User: What surface of Bacillus thuringiensis ClpP, a protease subunit, does this nanobody cover?

Target: MTVKIDVKGPIISNDEAWIYDWFEMDATSPGKITKQLDNANSEDLIVSINSPGGYVDEGSEIYTALKNYSGHVEVQIVGLAASAASVIAMAGDKVRNCINQ

Starting nanobody: DVQLVESGGGLVQPGGSLRLSCAASESYIIGYDMAWYRQGPGEQRELVAVIFIGGNANYADSVKGRFTISRDNAKNMVYLLMSNLRPEDTAVYYCNRVSGDPWGQGTQVTVSS

A model of the two together, with the target as the first chain:
């Protein structure tokens, strides 16, 4: 089975996630990603990215978490992967650019 | 060594207007989502408004349509324009990042007839 993870909206700190949740806005934090990885049970991942980036340290943390994940990681860029989000994209064992279908 | 300084509060009658200002040392404001909070007597600090890096803003329901948050990155400033003030808006107003430990002293807003 394949587990799908979204990296959408700005890359933010765990402490900022509450305000994006409050206003139902897309955002990605390291804690959100690591919880999903912990529940993925080494299944293969599809990581869908549409993000302008954000904090460099948080992006690097997400990159490292994906790189250390035991299952196969496929990154699909379904919009924008800029700044810190481009670093996250580089964690994939396979990277696909799905913008021009 | 971040210092946040809120100003512009005061005593105002219901229906009045005030403009609050928030200054921060260094680049504390630039590149971050910023918010105004308030704390009324015996109450917990609550979110009032947020201005995101991209420039869009969101507001608590209690102030929507009456308050406007804005920022001036060149001056390292955040503002809160408060219109049609009500007695329940009485509080100490604070600005900060959406997550941050250092708090300023706040600025008192008192709305009383």
């Amino acid at each position: 089975m394949t587990v799908k993870i979204d990296v959408k909206g700005p890359i933010i700190s765990n402490d900022e996630a509450w305000i994006y949740d409050w206003f139902e806005m897309d955002a990605t934090s390291p804690g959100k990603i690591t919880k999903q990885l912990d529940n993925a049970n080494s299944e293969d991942l599809i990581v869908s990215i549409n993000s302008p980036g954000g904090y460099v340290d948080e992006g690097s943390e997400i990159y490292t978490a994906l790189k250390n994940y035991s299952g196969h990681v496929e990154v699909q860029i379904v919009g924008l992967a800029a700044s810190a989000a481009s670093v996250i994209a580089m964690a994939g064992d396979k990277v696909r650019n799905c913008i021009n279908q | 060594d971040v210092q946040l300084v809120e100003s512009g509060g005061g005593l105002v009658q219901p229906g009045g207007s005030l403009r609050l200002s928030c200054a921060a040392s260094e680049s504390y404001i630039i590149g971050y989502d910023m918010a105004w909070y308030r704390q009324g007597p015996g109450e917990q600090r609550e979110l009032v408004a947020v201005i995101f890096i991209g420039g869009n803003a969101n507001y608590a329901d209690s102030v929507k349509g009456r308050f406007t948050i804005s920022r001036d990155n060149a001056k390292n400033m955040v503002y809160l324009l408060m219109s049609n003030l009500r007695p329940e808006d009485t509080a100490v107003y604070y600005c900060n990042r959406v997550s941050g430990d250092p708090w300023g002293q706040g600025t008192q807003v008192t709305v009383s007839s």

Model: It covers a largely hydrophobic patch formed by the target's Ile19, Tyr20, Phe23 and Met25, with acidic Asp15 and Glu16 and the loop residue Tyr55 nearby. Numbering runs sequentially along each chain, without an antibody scheme. All structures and binding effects here come from prediction, not laboratory measurement.

User: What does F52W+N58D do in the nanobody's CDR2?

Model: Predicted binding is reduced. Originally, Phe52 rests against the target's Ile19, Tyr20 and Met25, and Asn58 against its Phe23. The variant has no reliable pose, and neither change can be blamed individually.

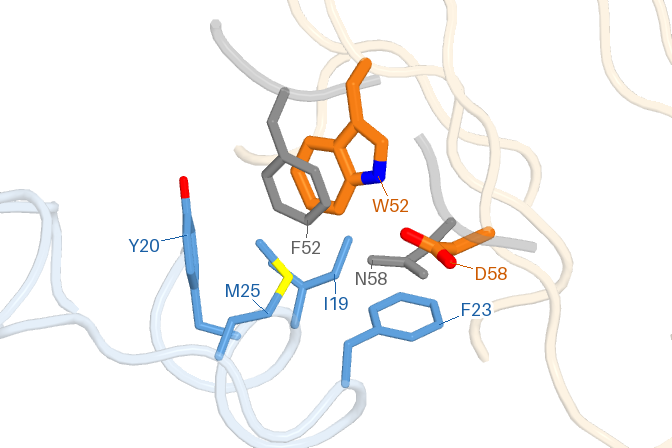
F52W+N58D near target Ile19, Tyr20, Phe23 and Met25, with old side chains gray, new ones orange and target residues blue. Only one of the repeated predictions is pictured each time, with dashes for its possible hydrogen bonds; some don't hold up in repeat predictions, and the text doesn't count them.

User: And Y32R, in CDR1?

Model: This ranks higher and becomes the best design so far. Tyr32 lies against the target's Tyr55, whereas arginine hydrogen-bonds to it. A long, flexible donor may suit that phenolic side chain.

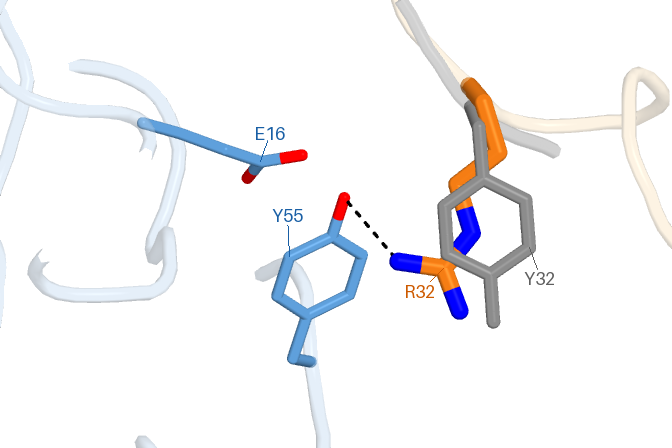
Y32R with target Glu16 and Tyr55.

User: What about R32V?

Model: The modelled interface deteriorates, leaving the pose uncertain. Valine's short, nonpolar side chain cannot reproduce arginine's hydrogen bond to target Tyr55.

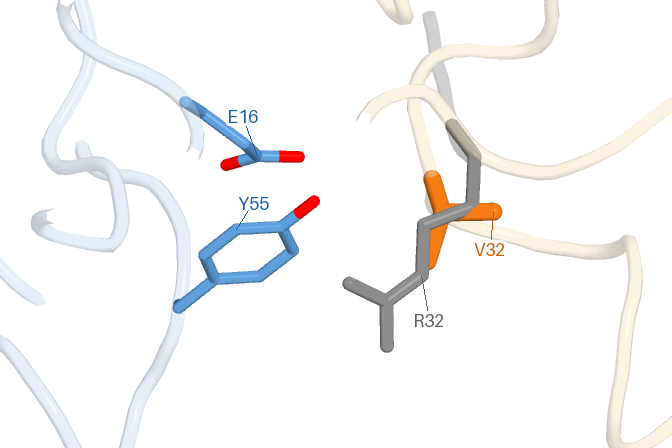
R32V with target Glu16 and Tyr55.

User: How does F52R fare?

Model: Predicted binding is much weaker, with no dependable pose. Replacing phenylalanine puts a charge where the target offers Ile19, Tyr20 and Met25, probably a poor match for their nonpolar surfaces.

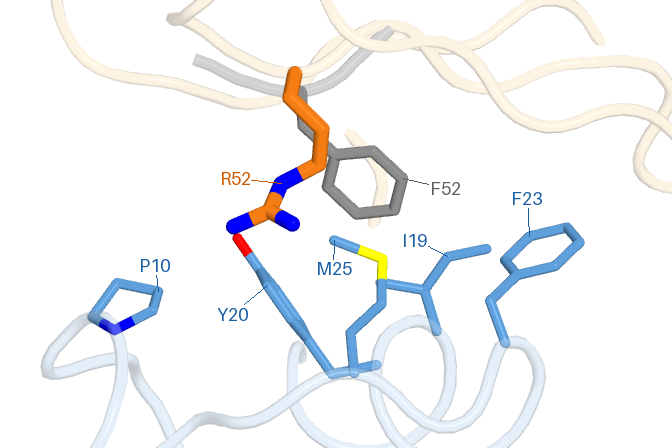
F52R laid onto the earlier design's pose, near target Ile19, Tyr20 and Met25.

User: And F52I?

Model: It ranks lower and cannot be placed with confidence. Isoleucine is hydrophobic too, so the same target residues seem to favor the shape of phenylalanine's flat ring.

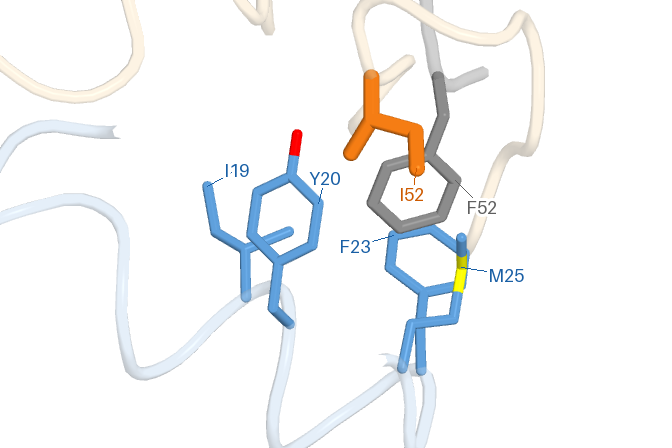
F52I among target Ile19, Tyr20, Phe23 and Met25.

User: What happens with Y59R, in CDR2?

Model: Predicted binding is unchanged, and Tyr59 stays. Both side chains only graze the target's Phe23, which suggests a peripheral position.

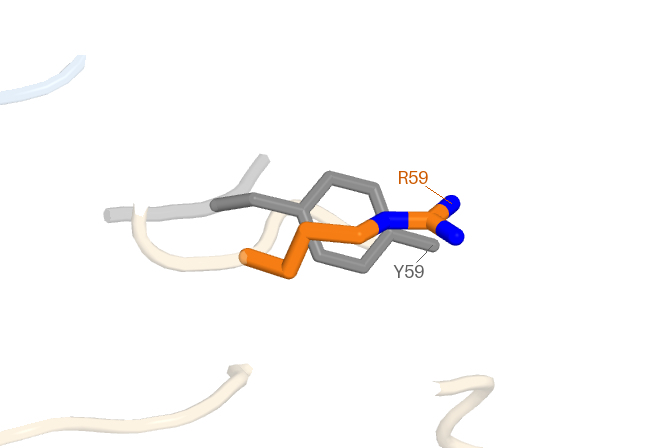
Y59R, with no target residue near enough to draw.

User: What about V50I, also in CDR2?

Model: This is predicted to be highly damaging. Val50 nestles against target Ile19 and Phe23, while the variant finds no convincing pose. There may be no room for even one extra carbon.

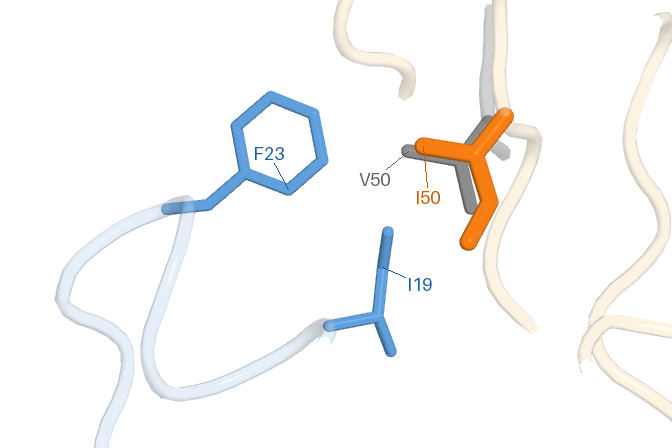
V50I beside target Ile19 and Phe23.

User: And V98L, in CDR3?

Model: The modelled interface deteriorates sharply. Val98 contacts the target's Glu16 and Ile19 and makes a backbone hydrogen bond to its Trp18. Leucine leaves the pose unresolved, perhaps because its extra length pushes the loop away.

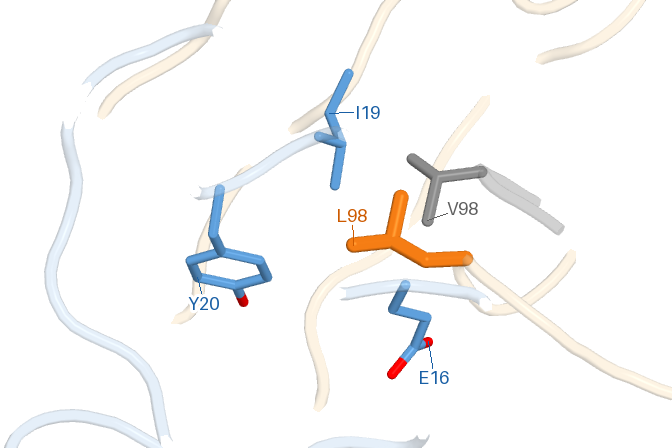
V98L with target Glu16, Ile19 and Tyr20.

User: What does D33Y do in CDR1?

Model: It ranks far lower. Asp33 touches and hydrogen-bonds to target Tyr20, and a bulky ring plausibly cannot fit there, though no trustworthy pose emerges to confirm that.

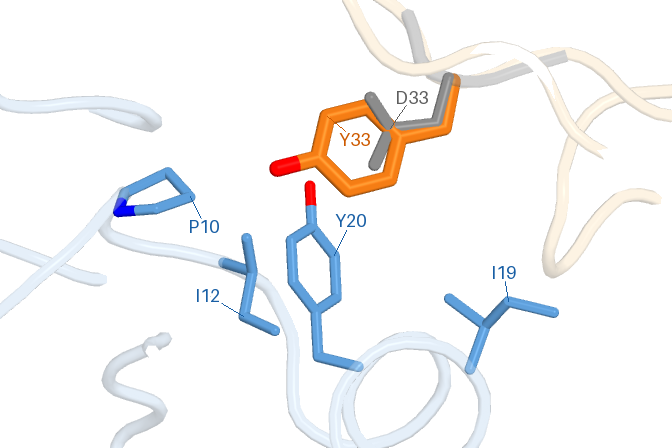
D33Y laid onto the earlier design's pose, near target Pro10, Ile12, Ile19 and Tyr20.

User: How about R32Y+N58K?

Model: The pair is predicted to be tolerated but is not kept. Lys58 retains asparagine's contact with target Phe23 and also reaches Met25. Tyr32 loses the bond to Tyr55 and has no consistent partner, while Val98 loses its Glu16 contact and Trp18 bond. Gains and losses may cancel.

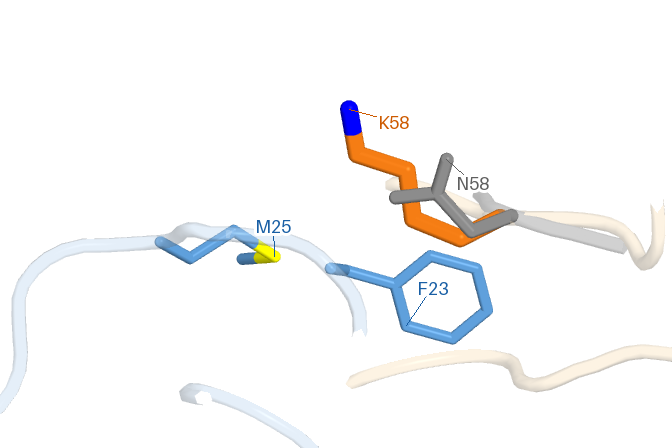
N58K with target Phe23 and Met25.

User: And F52W alone?

Model: Predicted binding is greatly reduced, and the pose is unreliable. Tryptophan is aromatic but presumably too large for phenylalanine's place against target Ile19, Tyr20 and Met25.

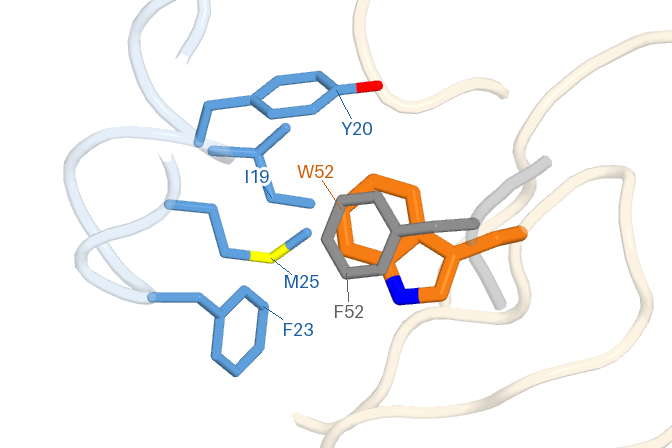
F52W among target Ile19, Tyr20, Phe23 and Met25.

User: What about S99N, in CDR3?

Model: This variant ranks lower and has no clear pose. Ser99 sits against the target's Asp15, where a larger amide may crowd the contact.

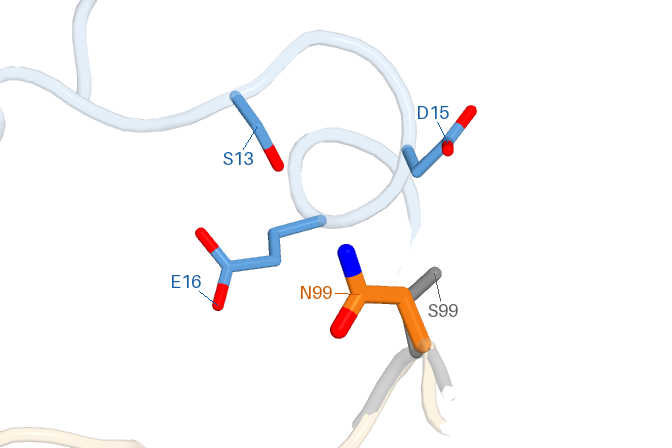
S99N near target Ser13, Asp15 and Glu16.

User: What does D33N+N56S do?

Model: Predicted binding is improved, making this the best design so far. Asn33 keeps the hydrogen bond to target Tyr20 and adds one to Glu16, swapping a negative charge near that acid for a donor. In CDR2, Asn56 only brushes target Met25, and serine makes no lasting contact. The contacts point toward Asn33, but neither change is tested alone.

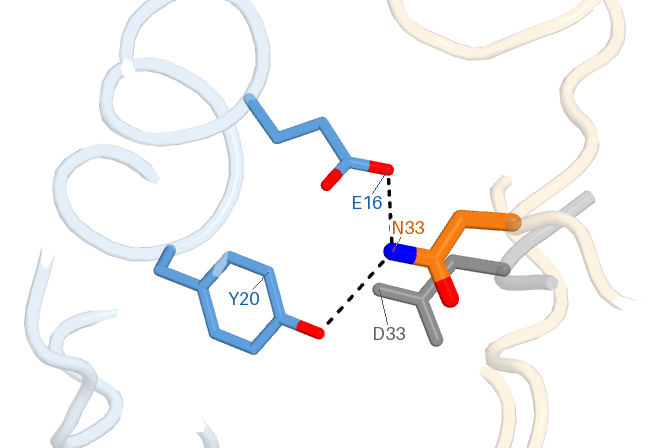
D33N with target Glu16 and Tyr20.

User: And N58K+G100A?

Model: Predicted binding is about the same, so neither is adopted. Lys58 again adds target Met25 to the Phe23 contact, while CDR3 position 100 has no stable contact as glycine or alanine. The added contact brings no evident benefit.

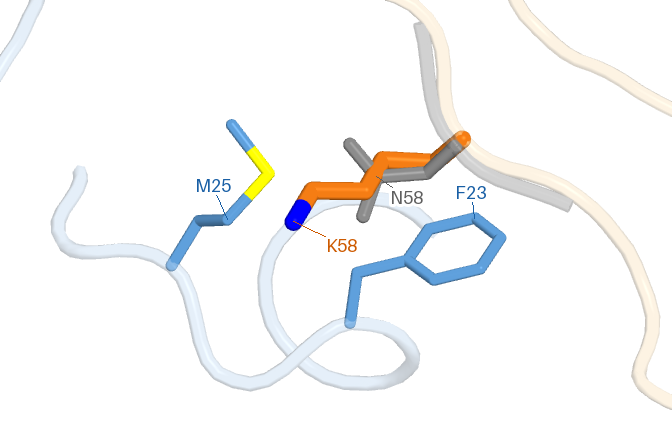
N58K beside target Phe23 and Met25.

User: How does N33R fare?

Model: It is predicted to be severely damaging. Asparagine's bonds to target Glu16 and Tyr20 give way to an uncertain pose. Arginine could complement Glu16's charge, but like tyrosine it is probably too big here.

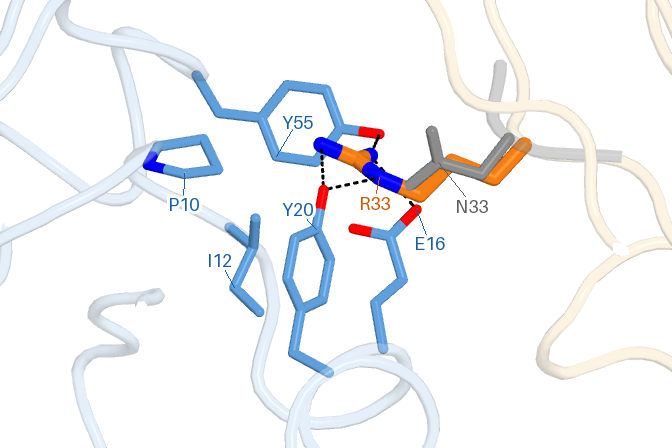
N33R near target Glu16, Tyr20 and Tyr55.

User: What about I53W+N58W, both in CDR2?

Model: Predicted binding is far weaker, without a credible pose. Ile53 normally meets target Tyr55, and Asn58 meets Phe23. Either tryptophan, or both, could be too bulky.

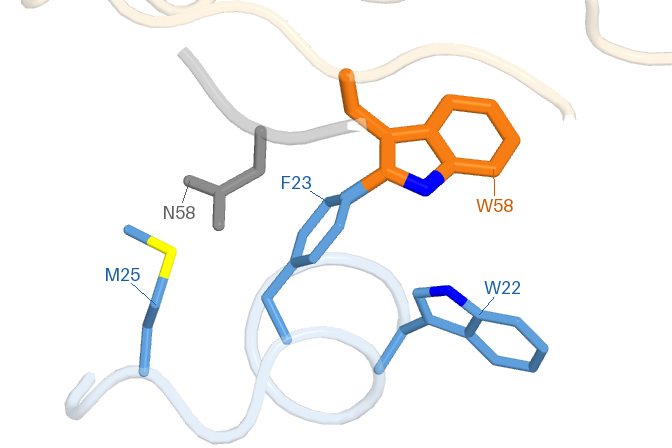
N58W near target Trp22, Phe23 and Met25.

User: And R32L?

Model: It ranks lower. By now Arg32 only skims target Tyr55, as does leucine, so the contacts do not explain the drop.

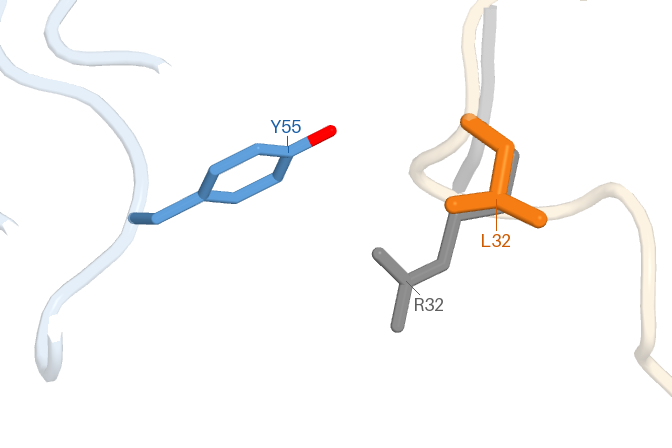
R32L beside target Tyr55.

User: What does I53F do?

Model: The modelled interface improves greatly, and the change is kept. Isoleucine contacts just the target's Tyr55, whereas phenylalanine also reaches Pro10, Ile12 and Gly54. Its ring appears to fill a nonpolar recess between these loops.

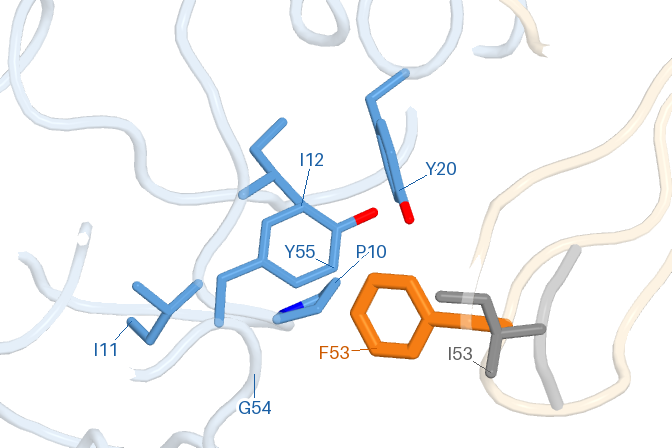
I53F with target Pro10, Ile12, Gly54 and Tyr55.

User: Which design comes out best overall?

Model: The one carrying Y32R+D33N+I53F+N56S, which ranks far above the start and has a confidently predicted interface.

Final nanobody: DVQLVESGGGLVQPGGSLRLSCAASESYIIGRNMAWYRQGPGEQRELVAVIFFGGSANYADSVKGRFTISRDNAKNMVYLLMSNLRPEDTAVYYCNRVSGDPWGQGTQVTVSS

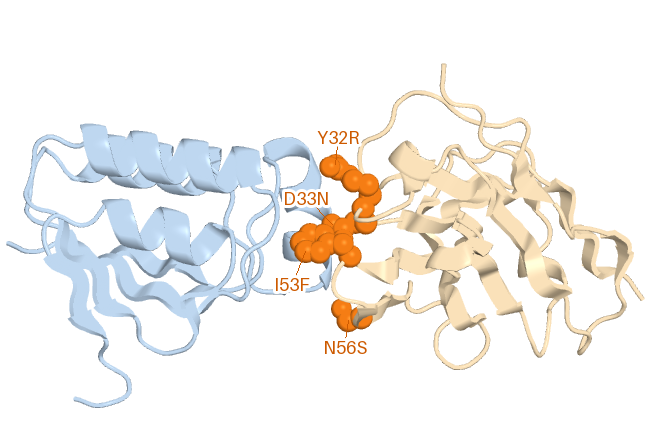
The final complex, with the target pale blue, the nanobody pale orange and changed side chains as orange spheres.

User: So what does this target want from a binder?

Model: The predictions favor closely fitted hydrophobic side chains. The nanobody's framework Leu47 and its Val50 cover target Ile19 and Phe23, Phe52 lies on Tyr20 and Met25, and Phe53 engages Pro10, Ile12, Gly54 and Tyr55. Its Val98 contacts target Glu16, Trp18 and Ile19, with a backbone bond to Trp18.

Among polar positions, they favor a compact, neutral hydrogen-bonding side chain at 33 for target Glu16 and Tyr20, and small serine at 99 beside Asp15. Arginine is preferred at 32, next to target Tyr55, although its hydrogen bond does not persist. Position 58, on target Phe23, appears to accept asparagine or lysine.

They argue against extra bulk at 33, 50, 98 and 99, valine or leucine at 32, and exchanging Phe52 for a charged, branched or larger side chain.